Design review of a minibinder against quercetin 2,3-dioxygenase

Target, quercetin 2,3-dioxygenase: MLTLRKASDRGAANHGWLKSFHTFSFANYRNPKEQGFSDLLVINDDRVAAGKGFGQHPHRDMEIFSYVLEGALEHKDTLGTGSVIRPGDVQLMSAGSGVAHSEYNHSATRGVHFLQIWIVPEVSGAKPRYQQEHFSTQKKRGRLQLIISPEGKNGSLKVRQDARVYAGLIDGKESASLELAAHRFAYVHVARGSVELNGVQLQEGDGVRVRDEQLLTLSNGVDAEVLVFDLRPQELPEMP

Starting binder: MRRKKTRWEKNMIELEFFGTFEDLQEAINAVDDIGKEHGEDKKEAEKAIKGLKDVFAFLFFWFLNYME

A model of the two together, with the target as the first chain:
Amino acid sequence: MLTLRKASDRGAANHGWLKSFHTFSFANYRNPKEQGFSDLLVINDDRVAAGKGFGQHPHRDMEIFSYVLEGALEHKDTLGTGSVIRPGDVQLMSAGSGVAHSEYNHSATRGVHFLQIWIVPEVSGAKPRYQQEHFSTQKKRGRLQLIISPEGKNGSLKVRQDARVYAGLIDGKESASLELAAHRFAYVHVARGSVELNGVQLQEGDGVRVRDEQLLTLSNGVDAEVLVFDLRPQELPEMP
Amino acid sequence: MRRKKTRWEKNMIELEFFGTFEDLQEAINAVDDIGKEHGEDKKEAEKAIKGLKDVFAFLFFWFLNYME
């Protein structure tokens, strides 16, 4: 069963320096029907003005990753990490017992566009950790490349939750499929372009909650960049 | 409520609290822009920015510790 999350129904925020769309409830955007899905808590589509960014701020017990679509994002943290994330790079910060970081646009003259995604970890108080890896266009073209997994399988980043994340580039006659183990949930997010998922047309910024499916097929893409989350079959509690 | 908060409840509070951080960052950027426009006020702008950052860090960890 596929349940569409329309891009046009997302929360929107404009702070001048930050233009953001919230797929799920976040900050001042509160939608009781959109409280994440399984362990997937946040998908924010952020555009940050040149020279601006998120000053140093703390996190605790959260798996936070960034997926850069255009431009460059600069990360610095209290573990001593300094890094620049560009298209094709994925970073994962496992906050654990506590970490603080800043996230600035690396450019003084151009904007940056990225997804920031939060996954709830399976344990509290683990040791903070930072990871970053590059996934080339060739690895993602016409296929679903594993970028994040519990085991760090096949060069993927290691997440502290029973979740897997795939990235794919689908255009023209390209097609890609993912088999889901029995009873798994999935979430599909269209970061750029348009694509069909099991015959359902998706536009940029659309997402889909997936229940009771064993095969996901992406096809008929137009410059599509897609993230697919393979998730535990866990329903969220109802909110009053 | 005196009971321990669930993981879910703590996550929701953290998400909502981040809205306060975004507002604080907007204030920081506004102060920084004033400092750039009026160079003689740069040191005071830097002090104000540091103060705003310290308040955020205190509140965030205070909320998390209080809810444990």

Every structure and outcome here is a computed prediction, and none is a laboratory measurement.

The first mutant is R7M/E68D. In the binder's first helix, R7 touches target V120 and hydrogen-bonds to target S124 and the P121 backbone, while the binder's terminal E68 forms a salt bridge with target R60. When the pair is modeled, the complex is stabilized, and this mutant becomes the current lead. M7 lies against target P121, V123 and S124, and D68 keeps the salt bridge. Nonpolar contact may compensate for the lost hydrogen bonds, but either edit could supply the gain.

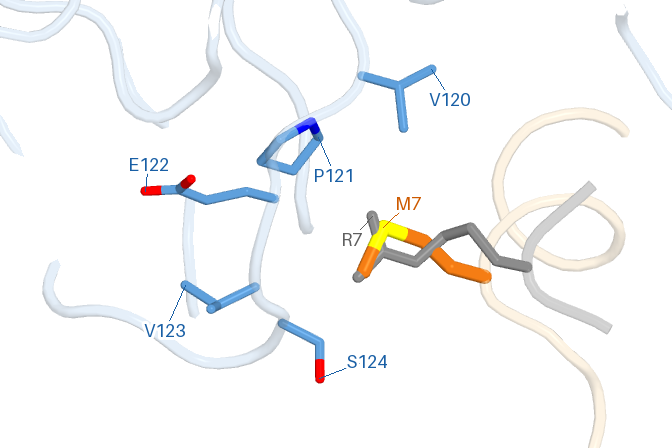
R7M beside target V120 through S124, with the old side chain gray, the new one orange and target residues blue. Each close-up shows one of several predicted models, with close polar atoms joined by dashes; the text goes by what most predictions agree on, which may be fewer bonds.

L15F/Q25R/F56Y changes both helices. Binder L15 sits among target F26, L41 and W118, with a backbone hydrogen bond to A27. Binder Q25 touches target W17 and bonds to the G55 backbone, and F56, in the second helix, meets target H57. Predicted binding moves sharply downward from the current lead, and the edits are dropped. The binder cannot be placed reliably, so crowding by the larger ring at position 15 is only one possible cause.

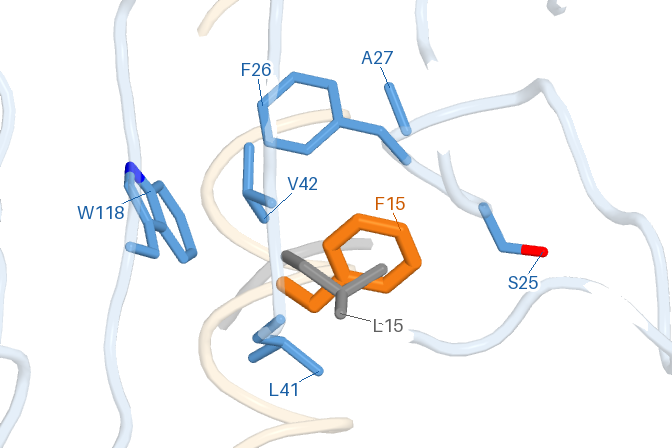
L15F among target F26, A27, L41 and W118.

F21D/E26I replaces a binder ring that rests on target F54, G55 and H57, along with a glutamate that hydrogen-bonds to target H15. Predicted engagement of the target wanes severely, and the current lead stands. No dependable arrangement emerges. Burying a charged aspartate where the ring lay is a plausible cost, though its effect cannot be separated from that of E26I.

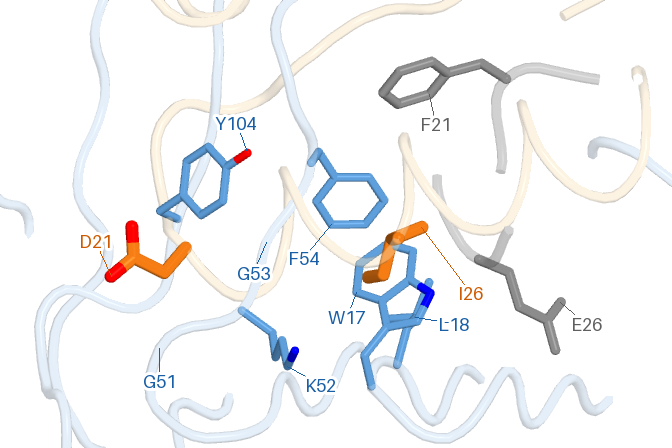
F21D/E26I laid onto the earlier design's pose, near target W17, L18, G53 and F54.

G19F/E22Y puts aromatic rings at lightly engaged positions in the first helix. Binder G19 grazes target A27 and N28, and binder E22 skims target H15, W17, L18, F26, A27 and F54. The modeled complex is strongly destabilized, and neither edit is kept. There is no trustworthy structure to inspect, but the helix may run too close to the target here to admit so much bulk.

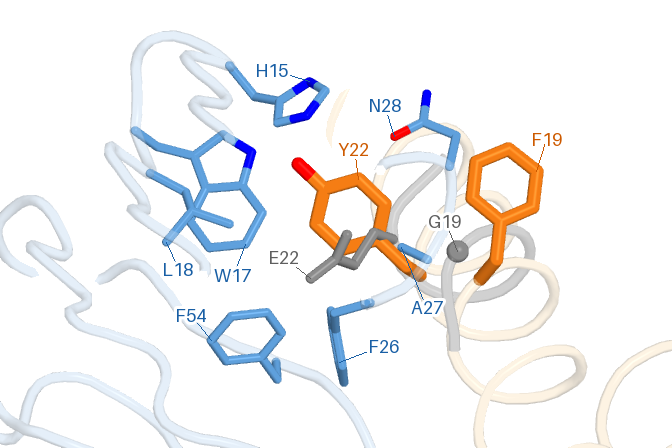
G19F/E22Y near target H15, W17, F26, A27, N28 and F54.

L15Y/E26L alters the binder leucine lodged among target F26, L41 and W118, and the glutamate bonded to target H15. Per the model, binding falls far below that of the current lead, which is retained. The new contacts are too uncertain to read. Tyrosine may be too large and polar for the leucine's site, although E26L could also contribute.

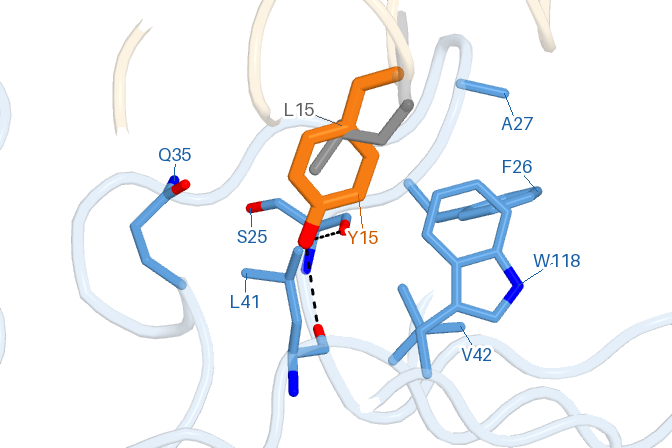
L15Y beside target F26, Q35, L41 and W118.

M7R/F18M restores arginine where binder M7 touches target P121, V123 and S124, and replaces binder F18, which meets target F26, F54, H57 and H59. Predicted engagement intensifies, making this the current lead, with F18M/E68D carried forward. R7 regains its hydrogen bonds, and M18 contacts target F26, H57 and now W118. A flexible methionine may fit this aromatic cluster better than a rigid ring, though the edit is not tested alone.

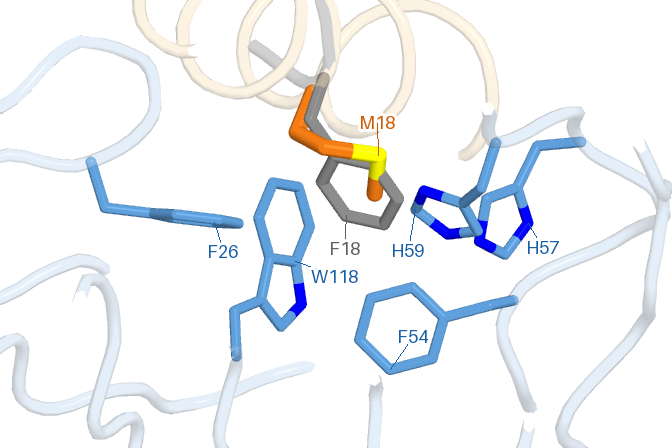
F18M among target F26, F54, H57, H59 and W118.

In L15W/F21L/F56H, binder L15 starts against target F26, L41 and W118, binder F21 against target F54, G55 and H57, and binder F56 against target P58. When these edits are modeled, the complex is destabilized, so they are set aside. W15 keeps the leucine's partners and adds target S25, H56 bonds to the backbone of target Q56, and L21 retains only target H57. A large ring can therefore fit at position 15 in the model, and the loss may come from strain there or from reduced coverage at 21.

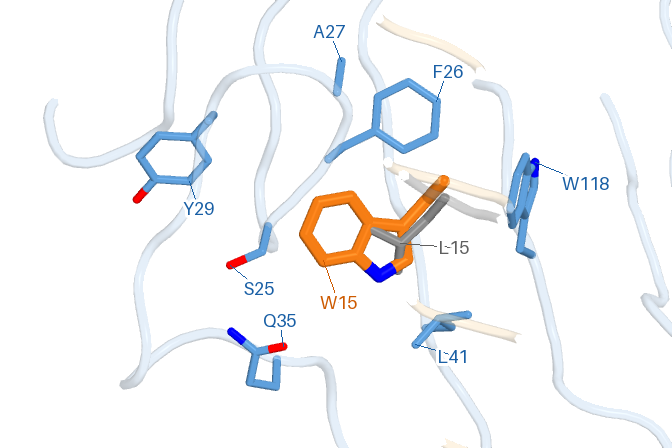
L15W against target S25, F26, A27, L41 and W118.

N11M/E16K changes a binder asparagine touching target L41 and M62, and a glutamate that forms a salt bridge with target R30. Predicted binding moves neither up nor down to any clear degree, and the current lead stays. M11 adds contact with target V120, while K16 puts a positive charge beside the target arginine. Better packing and charge repulsion may cancel, or both may matter little.

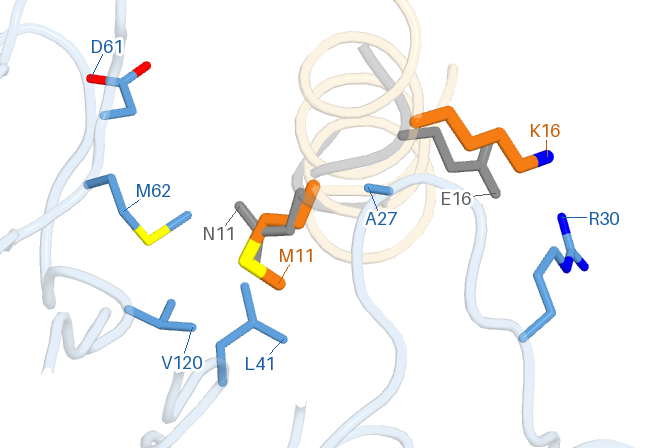
N11M/E16K with target R30, L41, M62 and V120.

F60T removes a ring in the binder's second helix that lies on target P58 and H59. Engagement intensifies in the prediction, and the edit joins the current lead. T60 still touches target P58, and binder F63 now reaches target H59 and R60. Binder F21 shifts from target F54 and G55 to P58, while binder E22 loses its packing against target H15. The smaller side chain probably lets neighboring residues settle around target P58 through R60.

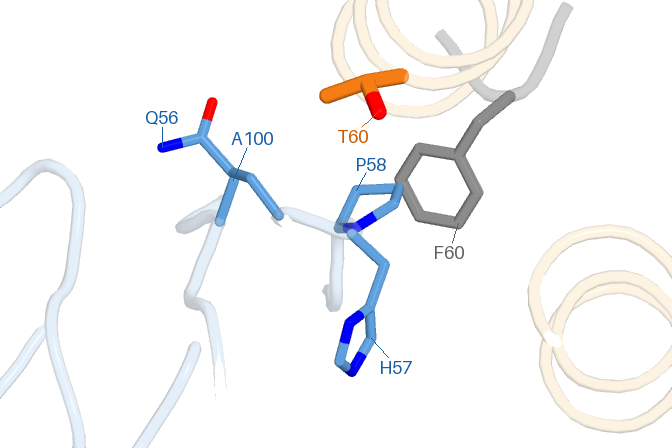
F60T with the old binder laid onto the new pose, near target Q56, H57, P58 and A100.

F21L/E26P/F63L edits binder F21, which touches target H57 and P58, binder E26, which meets target H15 and W17, and binder F63, which spans target P58 through R60. The modeled complex is destabilized, and the mutant is dropped. L21 touches target F54 and H57, P26 only brushes target W17, and L63 has no lasting partner. Binder N29 and L64 also lose contacts. Both the missing rings and proline's tendency to disrupt a helix are plausible causes.

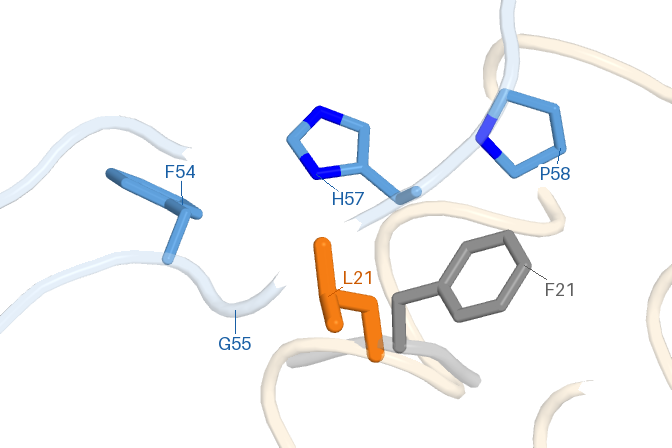
F21L beside target F54, G55, H57 and P58.

L15Q puts a polar amide where the binder leucine meets target F26, L41 and W118. Per the model, binding moves downward, so leucine stays. Q15 hydrogen-bonds to the backbone of target S25 and still touches target F26, but loses L41 and W118. This isolated edit suggests that a new hydrogen bond does not repay the loss of hydrophobic contact here.

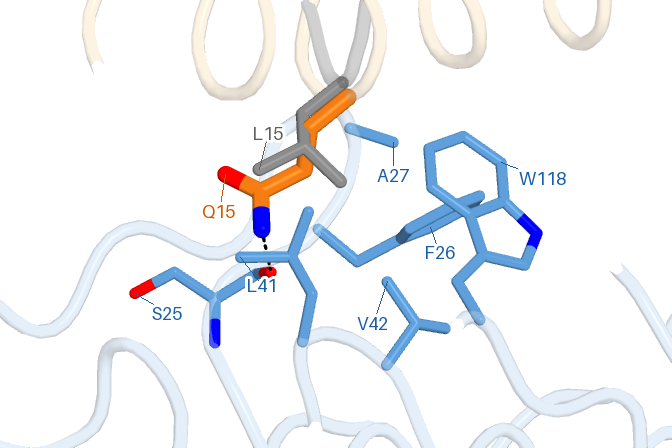
L15Q near target S25, F26, L41 and W118.

E14N shortens and neutralizes a binder glutamate that lies against target H59 and W118 and hydrogen-bonds to H59 and the R60 backbone. Predicted engagement wanes, and E14 is retained. N14 keeps target R60 and W118 but loses H59, and binder R7 loses its bond to target S124. Glutamate's reach, its charge or both are probably needed to hold the histidine.

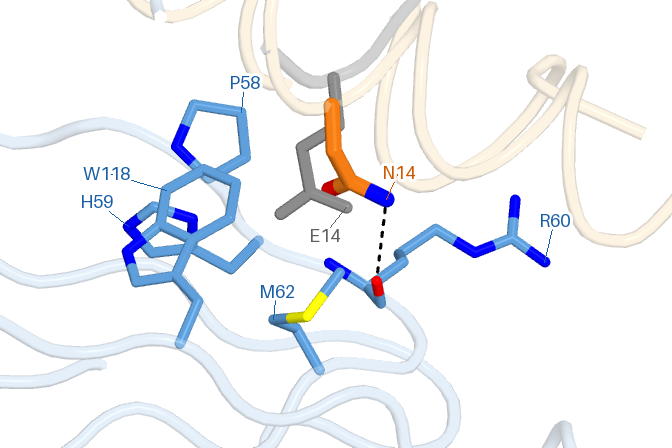
E14N beside target H59, R60 and W118.

Q25I/M67Y replaces a binder glutamine that touches target W17 and G53 and bonds to the G55 backbone, plus a tail methionine just within reach of target R60. When modeled, the complex is destabilized, leaving the current lead in place. Y67 rests against that arginine, but I25 keeps only target W17. Isoleucine's side chain cannot hydrogen-bond to the target backbone, which may explain the decline, though the edits are not separated.

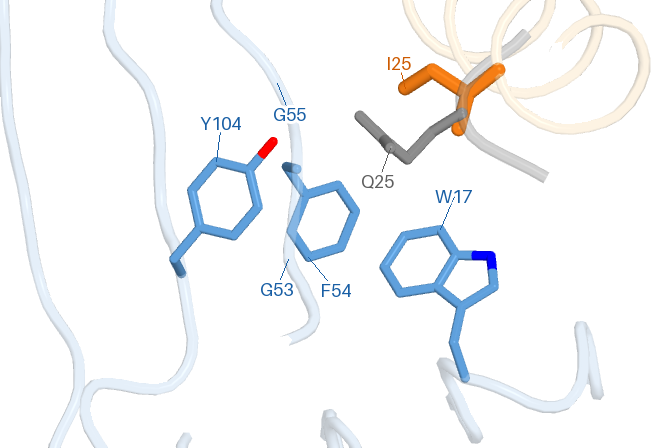
Q25I near target W17, G53, F54 and G55.

N65Q lengthens a residue in the binder's second helix that has no persistent target contact in the current lead. Predicted binding stays about level, and the edit is not adopted. Q65 finds no partner either, consistent with a position that now contributes little.

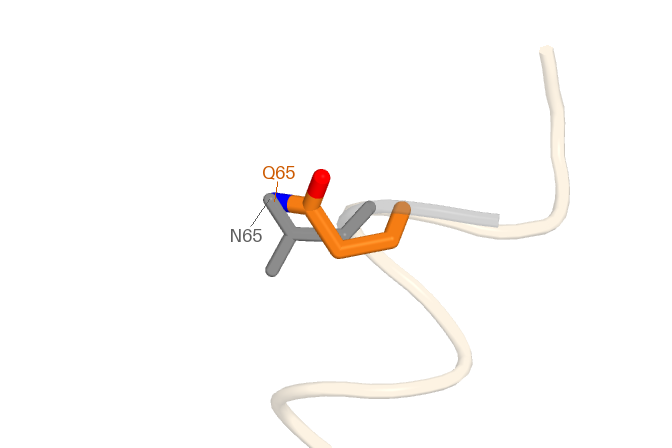
N65Q, with no target residue close enough to be drawn.

N11Y places a ring where the binder asparagine touches target L41. Predicted engagement intensifies, and the mutant becomes the current lead. Y11 reaches target M62 and V120, while binder W8 moves from target Q35 to L41 and binder M18 gains target F54. Tyrosine may cover this nonpolar patch more fully. Methionine reaches the same residues without a net gain, but in the company of E16K.

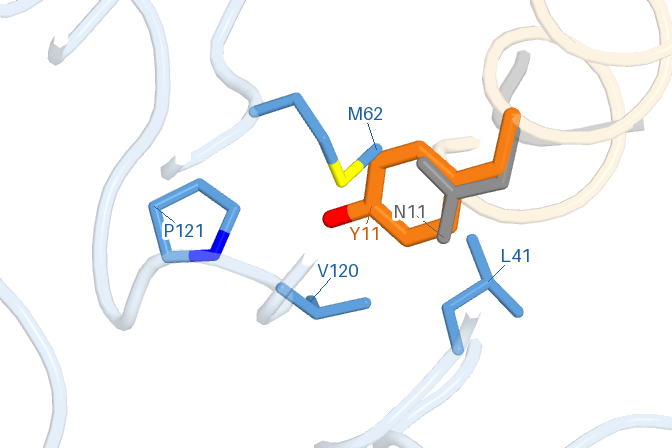
N11Y among target L41, M62, V120 and P121.

R7K/M18A/E26V changes three sites along the first helix. Binder R7 bonds to the backbone of target P121 and touches P240, binder M18 contacts target F26, F54, H57 and W118, and binder E26 bonds to target H15. The modeled complex is destabilized, and the edits are discarded. K7 only skirts target E122 and S124, A18 loses target F54 and H57, and V26 touches target H15 and W17 without a hydrogen bond. Binder L15 also loses its backbone bond to target A27. An underfilled aromatic cluster and lost hydrogen bonds may share the blame.

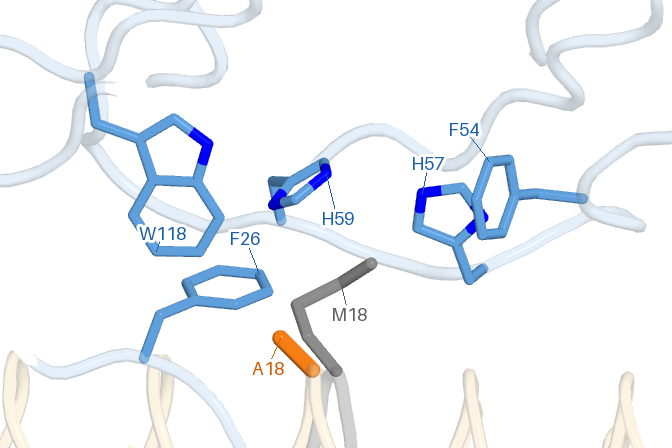
M18A within reach of target F26, F54, H57, H59 and W118.

Y11N/E26T/F56M restores asparagine where binder Y11 meets target M62 and V120. It also replaces binder E26, bonded to target H15, and binder F56, now against target G55 and Q56. Per the model, binding moves upward, and this becomes the current lead. N11 returns to target L41, T26 hydrogen-bonds to target W17, and M56 keeps target G55. Binder R7 gains target V120, and the backbone of binder F63 bonds to target R60. Since tyrosine is favored when tested alone, E26T, F56M or both may outweigh its removal.

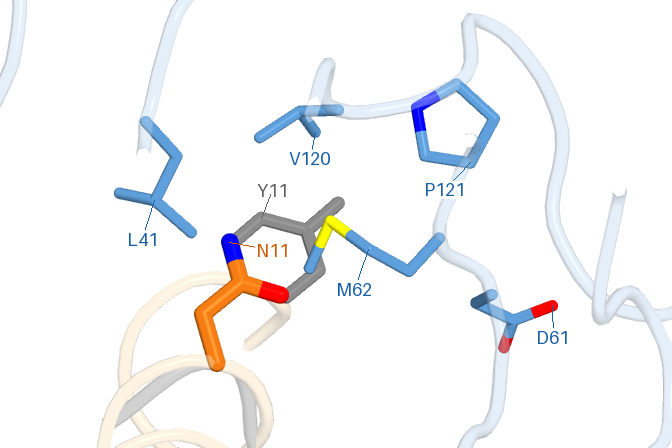
Y11N near target L41, M62 and V120.

That mutant is the best design overall and is predicted to bind far better than the start, with a confidently modeled interface. Its net edits are F18M/E26T/F56M/F60T/E68D.

Final binder: MRRKKTRWEKNMIELEFMGTFEDLQTAINAVDDIGKEHGEDKKEAEKAIKGLKDVMAFLTFWFLNYMD

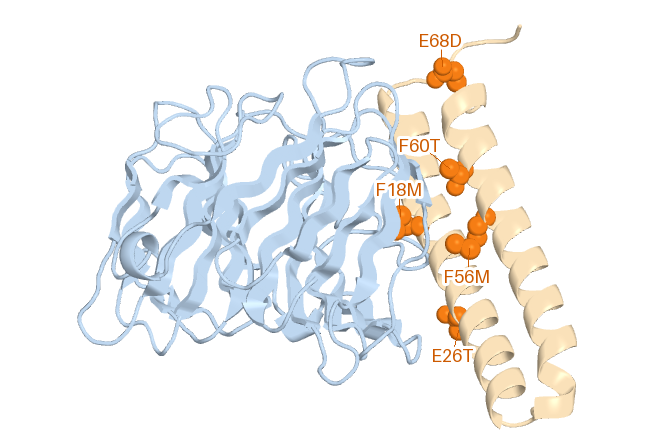
The whole final complex, with the target pale blue, the binder pale orange and side chains that differ from the start as orange spheres.

Against this target, the predictions favor a hydrophobic center on the binder's first helix: leucine at 15 against target F26, L41 and W118, methionine at 18 in the adjoining aromatic cluster, and phenylalanine at 21 on target H57 and P58. Around it they favor hydrogen-bonding side chains, with R7 reaching target P121 and S124, E14 reaching target H59 and R60, Q25 reaching target G55, and T26 reaching target W17. Binder position 7 also tolerates methionine, and tyrosine at 11 is worth retesting in the final design. On the second helix and tail, they favor a small residue at 60, with F63 and L64 covering the target's P58 to R60 stretch and an acid at 68 beside that arginine.

Single edits support Y11, E14, L15 and T60, while the other preferences rest on combined edits and modeled contacts. The predictions disfavor glutamine at binder position 15 and asparagine at 14. Less certainly, they argue against aromatic rings at 15, 19 and 22, alanine at 18, loss of the rings at 21 and 63, replacement of Q25, and proline at 26.